# Mutational analysis of a nanobody designed against a putative Se/S carrier protein

The target is a putative Se/S carrier protein-like domain-containing protein from Lactobacillaceae, and the sequence used may be a single domain of it. The binder is a 118-residue nanobody (VHH).

Target sequence: MAQTFGLMTFKTTHEAISIKELLKQYPDYTSSIISTPGSISAGCGMSVRFNYQKKAEILDLLTKKGLQYQAIYKGNRVGVKSTYQIDQ

Starting design: EVQLVESGGGLVQPGGSLTLSCAASGFTFDPLLMAWYRQAPGKKRELVAGILEDGETPYMDSVKGRFTISRDNAKNSVYLQMNSLRAEDTAVYYCAAIFLDGDGPEYWGQGTLVTVSS

Co-folded model of the target and the binder:
């Protein structure tokens, strides 16, 4: 089954963990830490996976909290394989 | 001051095992995350495994089922058990400690080399 998810990348691990701890407070965001996929060449190596349908709410929350991220990707998982497309 | 000291690296044959250790000291507050990263020459640094304060243990996909991270809170130490090693696991492995409050944002050890080669 194909699954769509959001992936957020960061310049530093501290930024990643700060945002993960904030998003943990919102179970509907379904946030989790993953190692940044090898196909994504930028960032600190740690990324946050999240519920893509909640992207707008998440970005609004981060702006209100003054938290920074590097980029957002739209991920699609089919079985054990995932592909990523930069999301603007 | 926070200090992280890695040990346990070395030369091992494909299919072999190693245990890495990271001794951490100088914490005023417990870190939210202890993690192992690795970097091969000319490659980006990548998160191998992490262990969060709440017990969540993210793993890099290529190491799932082969590597196990664990933490001994009494000794402020974190371990990486590496089994079924492959040539692609060759890298310098770094221990990291990440804080939200109190002690600063992140700390890194100097690294320990793991070489997987025939």
């Amino acid at each position: 089954m194909a699954q769509t998810f959001g992936l957020m990348t960061f310049k530093t691990t501290h930024e990643a963990i700060s945002i993960k701890e904030l998003l943990k407070q919102y179970p509907d965001y379904t946030s989790s830490i993953i190692s940044t996929p090898g196909s994504i060449s930028a960032g600190c190596g740690m990324s946050v996976r999240f519920n893509y349908q909640k992207k707008a709410e998440i970005l609004d929350l981060l702006t209100k909290k003054g938290l920074q991220y590097q980029a957002i990707y739209k991920g699609n998982r089919v079985g054990v394989k995932s592909t990523y497309q930069i999301d603007q | 001051e926070v200090q992280l000291v890695e040990s346990g690296g070395g030369l091992v044959q494909p299919g072999g095992s190693l245990t890495l250790s990271c001794a951490a000291s100088g914490f005023t507050f417990d870190p939210l995350l202890m993690a192992w990263y690795r970097q091969a020459p000319g490659k980006k640094r990548e998160l191998v495994a992490g262990i969060l304060e709440d017990g969540e243990t993210p793993y890099m996909d290529s190491v799932k089922g082969r590597f196990t991270i664990s933490r001994d809170n009494a000794k402020n130490s974190v371990y990486l058990q590496m089994n079924s090693l492959r040539a692609e696991d060759t890298a310098v492995y770094y221990c990291a400690a990440i804080f939200l409050d109190g002690d600063g944002p992140e700390y890194w050890g100097q690294g320990t080399l793991v070489t997987v080669s025939s």

The site spans a target helix (T13, H14, I17, S18, K20, E21 and K24), strand residues S32 to S35 and M46, and adjoining loops. The nanobody's binding loops CDR1 and CDR3 meet the helix, CDR2 reaches both helix and strand, and the framework mainly covers the strands and loops. Numbering is sequential along each chain and follows no antibody scheme. All structures and binding effects described here come from computation, not measurement.

## 1. L33I

Compared with the starting design, L33I is predicted to bind far more weakly. Binder L33, in CDR1, rests against target I17, whereas the isoleucine variant cannot be placed reliably on the target. The two side chains are equal in size, so branching next to the backbone may be a poor fit here. The start remains the working design.

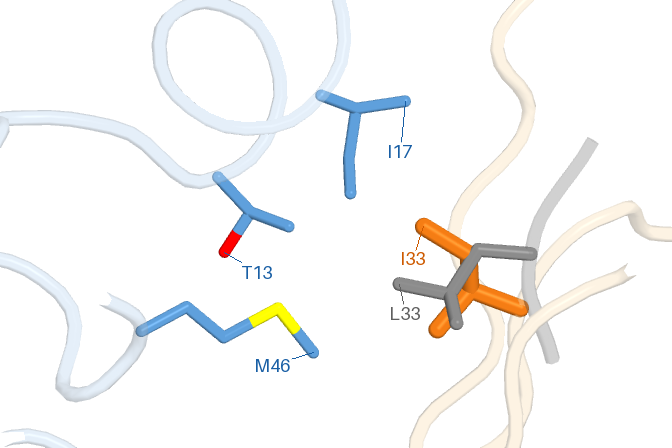
L33I, with the old side chain in gray, the new one in orange and target T13, I17 and M46 in blue. The close-ups each come from a single predicted structure, whose polar contacts are dashed; only those that persist from model to model count as bonds in the text.

## 2. D54W and F99L

The computed binding outlook for D54W with F99L is strongly negative. Before mutation, binder D54 forms a salt bridge with target K24, and the F99 backbone hydrogen-bonds to target H14. The variant has no dependable binding geometry, and the contributions of the two mutations cannot be separated. Neither is kept.

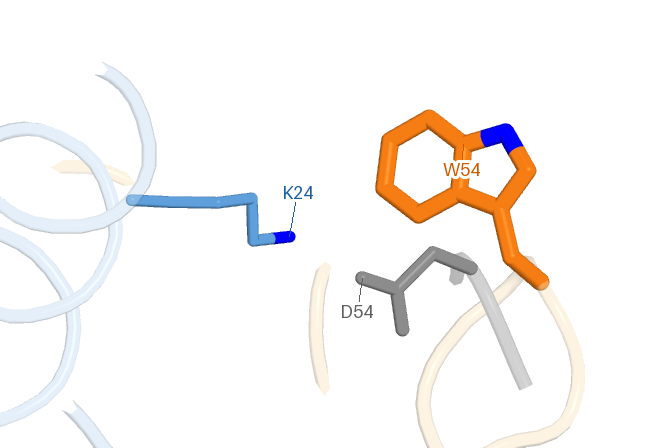
D54W near target K24, with the variant superimposed on the earlier design's pose.

## 3. P105G

The predicted effect of P105G on binding is favorable. The CDR3 proline lies against target H14. Glycine only grazes that histidine, but binder L100 now contacts it. Removing the rigid ring may let the loop settle more comfortably around the helix. This variant becomes the working design.

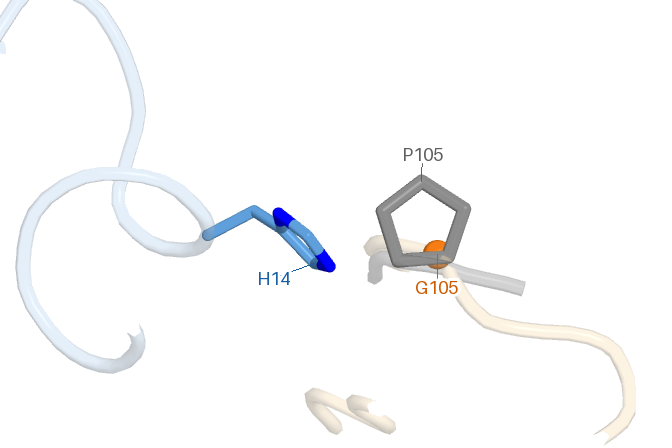
P105G beside target H14.

## 4. L32Y

Against the working design, L32Y is weaker in predicted binding. Tyrosine preserves this CDR1 residue's contacts with target I17 and E21 and adds a hydrogen bond to E21. Binder D54 also ceases to sit near the like-charged E21, but binder I98 loses contact with target I17. The disturbed nonpolar packing may outweigh the polar gains, and leucine stays.

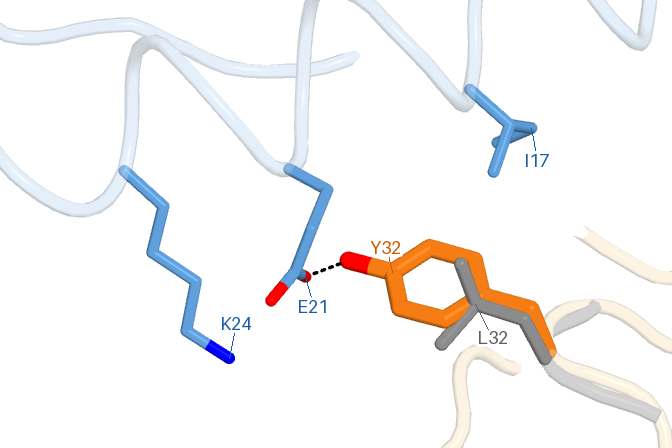
L32Y with target I17, E21 and K24.

## 5. E56S and P58Y

The modelled outlook for E56S with P58Y, both in CDR2, is negative. Binder E56 pairs with target K20 and hydrogen-bonds to the backbone of target I33, while serine makes no lasting contact. Y58 touches target I33 as proline does. Elsewhere, binder L33 loses target I17 and M46, and binder L52 loses target I33. Either mutation could cause this wider loosening, and both are dropped.

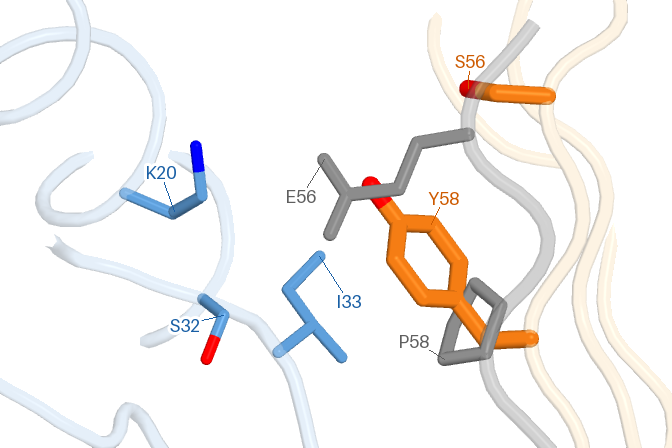
P58Y and E56S with target K20, S32 and I33.

## 6. I98H and E106H

The predicted effect of I98H with E106H is severely detrimental. In the working design's CDR3, I98 sits against target T13, H14 and I17, while E106 hydrogen-bonds to the backbone of T13 and H14. The variant yields no trustworthy complex. A carboxylate generally suits the exposed backbone amides at the start of a helix, and histidine may replace neither that group nor the aliphatic contact well. The pair is not retained.

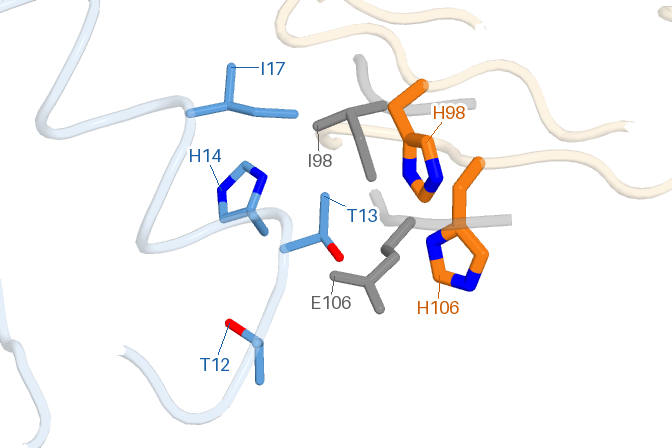
I98H and E106H with target T12, T13, H14 and I17.

## 7. D54I

Relative to the working design, D54I is expected to bind more weakly. This CDR2 aspartate lies close to target E21, a like charge, but forms a salt bridge with target K24. Isoleucine removes both interactions and hardly reaches K24. The attraction appears to be worth more than the repulsion costs, and D54 is retained.

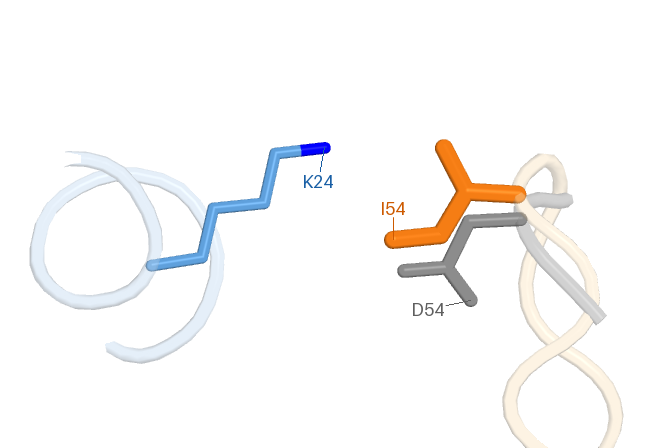
D54I beside target K24.

## 8. L52K and I98H

For L52K with I98H, the computed outlook is strongly negative. Binder L52, in CDR2, normally contacts target I33, and I98 covers target T13, H14 and I17. No reliable arrangement emerges once both are polar. Both variants containing I98H fare very poorly, which casts suspicion on the histidine without isolating it. The working design is unchanged.

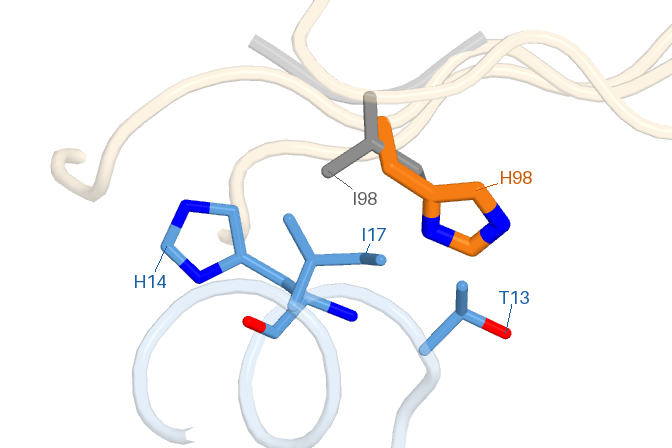
I98H with target T13, H14 and I17, the variant overlaid on the earlier design's pose.

## 9. I98T

The modelled effect of I98T on binding is detrimental. Threonine still contacts target T13, H14 and I17. Binder E106 gains a hydrogen bond to T13, while framework M60 loses contact with target S35. Since position 98 keeps its partners, the likely cost is a hydroxyl group in a spot better suited to hydrocarbon. The mutation is set aside.

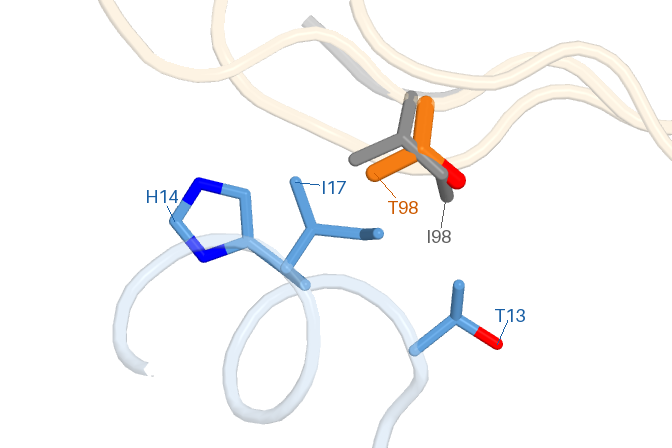
I98T with target T13, H14 and I17.

## 10. L33W

L33W is predicted to bind more weakly than the working design. Binder L33 touches target I17 and M46 at this stage, and tryptophan extends that reach to target I33. However, framework Y37 loses its hydrogen bond to target T13. The bulky ring may win its extra contact by displacing neighboring interactions, and it is not kept.

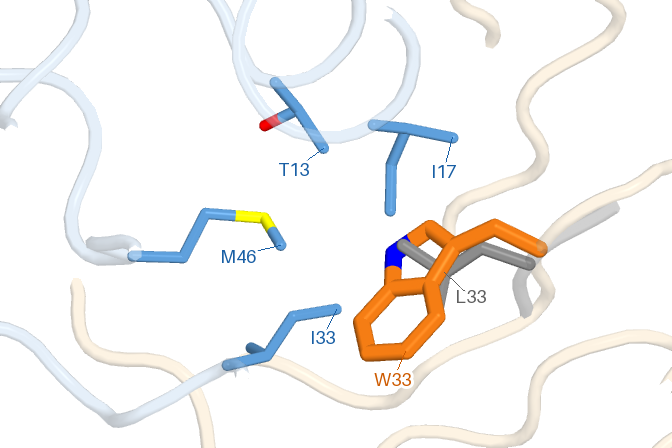
L33W with target T13, I17, I33 and M46.

## 11. L33F and L52F

The predicted outlook for L33F with L52F is negative. Binder F33 retains target I17 and M46, and F52 contacts target I17 as well as I33. Binder D54 no longer lies near target E21, but E56 loses its hydrogen bond to the target I33 backbone. The rings may crowd the interface, though neither can be blamed individually. Both leucines stay.

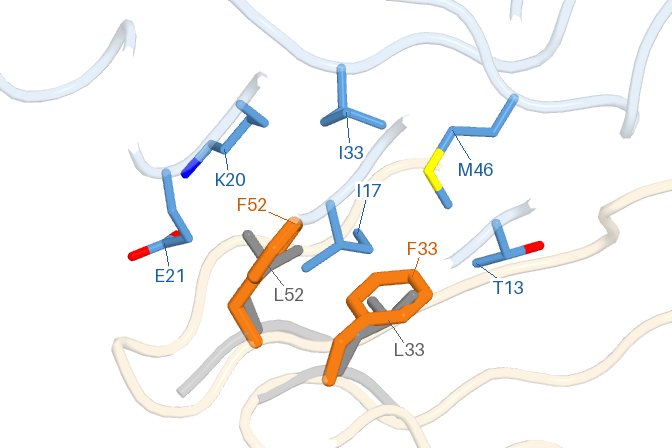
L33F and L52F with target T13, I17, K20, E21, I33 and M46.

## 12. E53L and I98V

The computed effect of E53L with I98V on binding is favorable. CDR2 position 53 has no persistent target contact with either side chain, and V98 meets target T13, H14 and I17 just as isoleucine does. Binder L33 loses target M46, and E56 loses its bond to the target I33 backbone. These contacts do not explain the gain, and neither mutation can be credited alone. Both enter the working design.

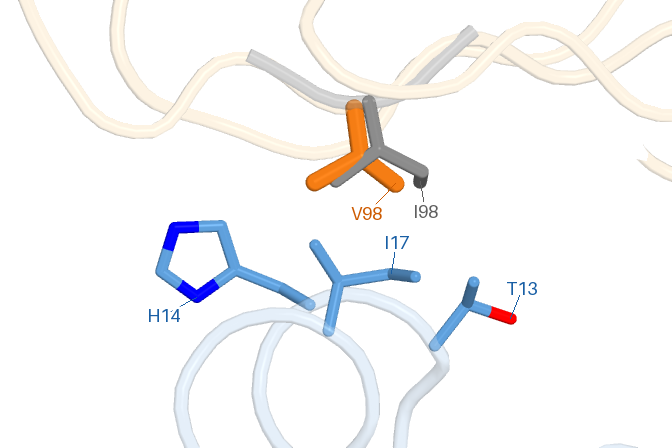
I98V with target T13, H14 and I17.

## 13. E56M and L100F

Compared with the working design, E56M with L100F is far weaker in predicted binding. Methionine gives up the salt bridge to target K20 and finds no stable replacement. In CDR3, L100 lies across target H14, I17, S18 and E21, whereas phenylalanine keeps only E21. Both positions lose their hold on the helix to some degree, so both may contribute. Neither mutation is carried forward.

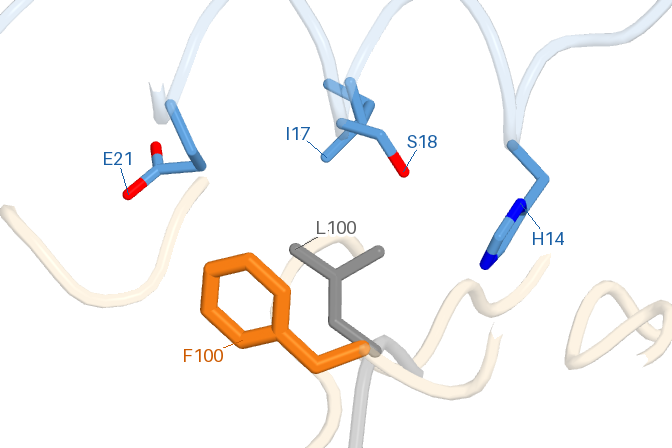
L100F with target H14, I17, S18 and E21.

## 14. P58D

The modelled binding outlook for P58D is negative. Aspartate keeps proline's contact with target I33, adds I34 and hydrogen-bonds to the S35 backbone, while binder L33 regains target M46. However, framework K44 loses its hydrogen bond to the target T36 backbone and its contact with G38. Those losses, or the cost of partly burying a charge, may exceed the gains. Proline remains.

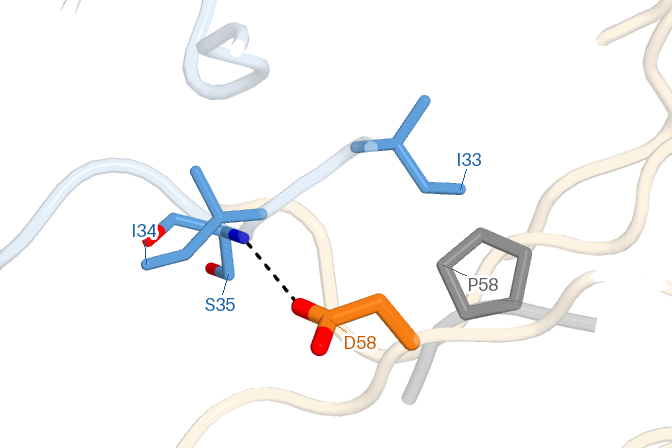
P58D with target I33, I34 and S35.

## 15. E56Y

The predicted effect of E56Y on binding is favorable. Tyrosine trades the salt bridge with target K20 for packing against K20 and I33, plus a hydrogen bond to the target I33 backbone. Binder L52 largely loses its contact with that isoleucine. An aromatic ring plausibly suits the hydrocarbon parts of both target side chains, while a hydroxyl can satisfy an exposed strand backbone. E56Y joins the working design.

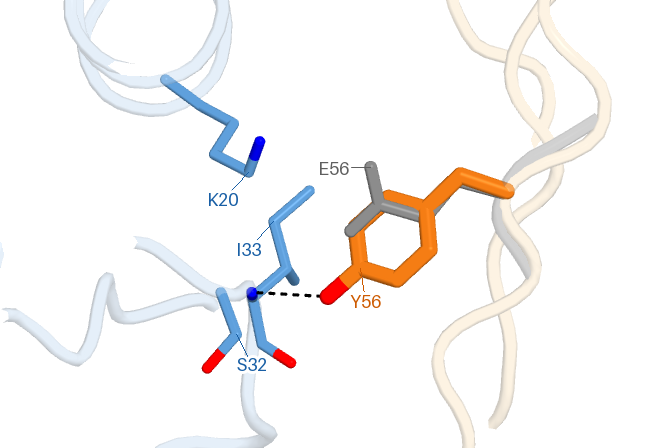
E56Y with target K20, S32 and I33.

## 16. L33M

Against the working design, L33M is expected to bind more weakly. Methionine holds target I17 and adds M46, and framework L47 gains a backbone-to-backbone hydrogen bond with target G45. The contacts do not account for the decline. Together with the other replacements at binder position 33, the result suggests a preference for the particular shape of leucine, which is kept.

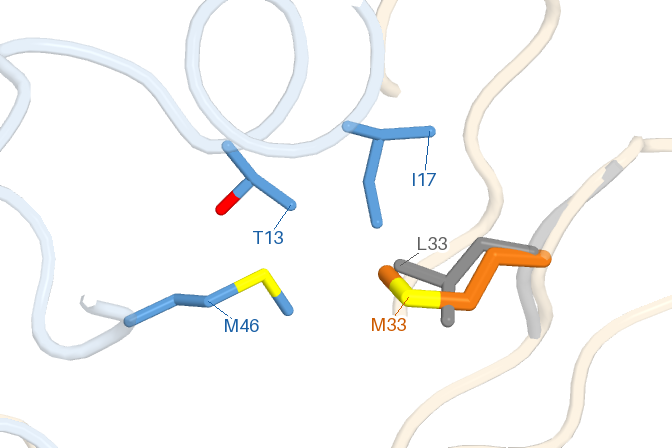
L33M with target T13, I17 and M46.

## 17. L52N and L100N

The computed outlook for L52N with L100N is strongly negative. The nanobody adopts a different pose. Binder L52 only brushes target E21 and I33, whereas N52 contacts target S35 and hydrogen-bonds to the backbone of T36 and G45. Binder position 100 leaves target H14, I17, S18 and E21 for a glancing contact with I33. Losing the leucine on the helix may prompt the shift, although the pair does not isolate it. Neither mutation is kept.

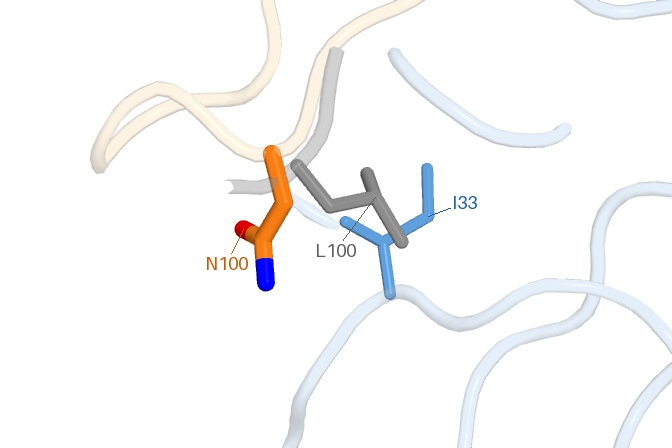
L100N near target I33, with the old binder superimposed on the new pose.

## Final design and target preferences

The best design overall is variant 15, which carries E53L, E56Y, I98V and P105G. It is predicted to bind far better than the start, and its interface is modelled with confidence.

Final design: EVQLVESGGGLVQPGGSLTLSCAASGFTFDPLLMAWYRQAPGKKRELVAGILLDGYTPYMDSVKGRFTISRDNAKNSVYLQMNSLRAEDTAVYYCAAVFLDGDGGEYWGQGTLVTVSS

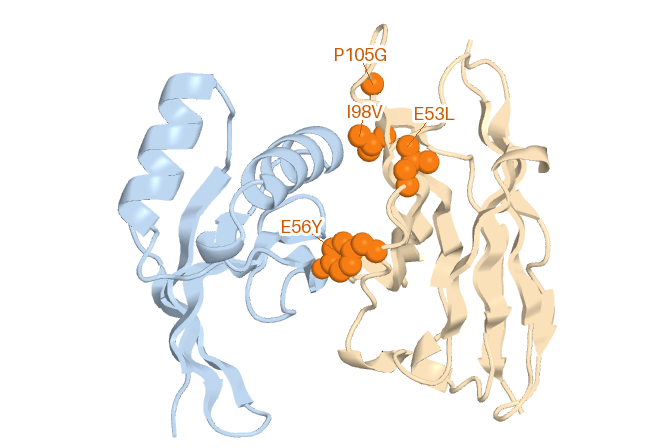
The whole final complex, with the target in pale blue, the binder in pale orange and the side chains that differ from the start as orange spheres.

Along the target helix, the predictions favor compact aliphatic side chains around I17, supplied by binder L32, L33, V98 and L100. Polar interactions border this patch: binder E106 bonds to the backbone of target T13 and H14, Y37 to T13 and the F99 backbone to H14, while D54 pairs with target K24. Glycine is preferred to proline at binder position 105.

Toward the strands, the predictions favor tyrosine at binder position 56, where it spans target K20 and I33, and proline at 58. Framework K44, L47 and M60 complete the interface around target S35 and the adjoining loop, although no variant tests them.

The predictions argue against larger or differently shaped replacements for the CDR1 leucines, a polar residue at binder position 98 and loss of the charge at 54. Paired mutations also suggest caution in replacing binder L52, L100 or E106. An added contact or hydrogen bond is a poor guide on its own, because several variants gain one and still lose predicted affinity, often as interactions elsewhere give way.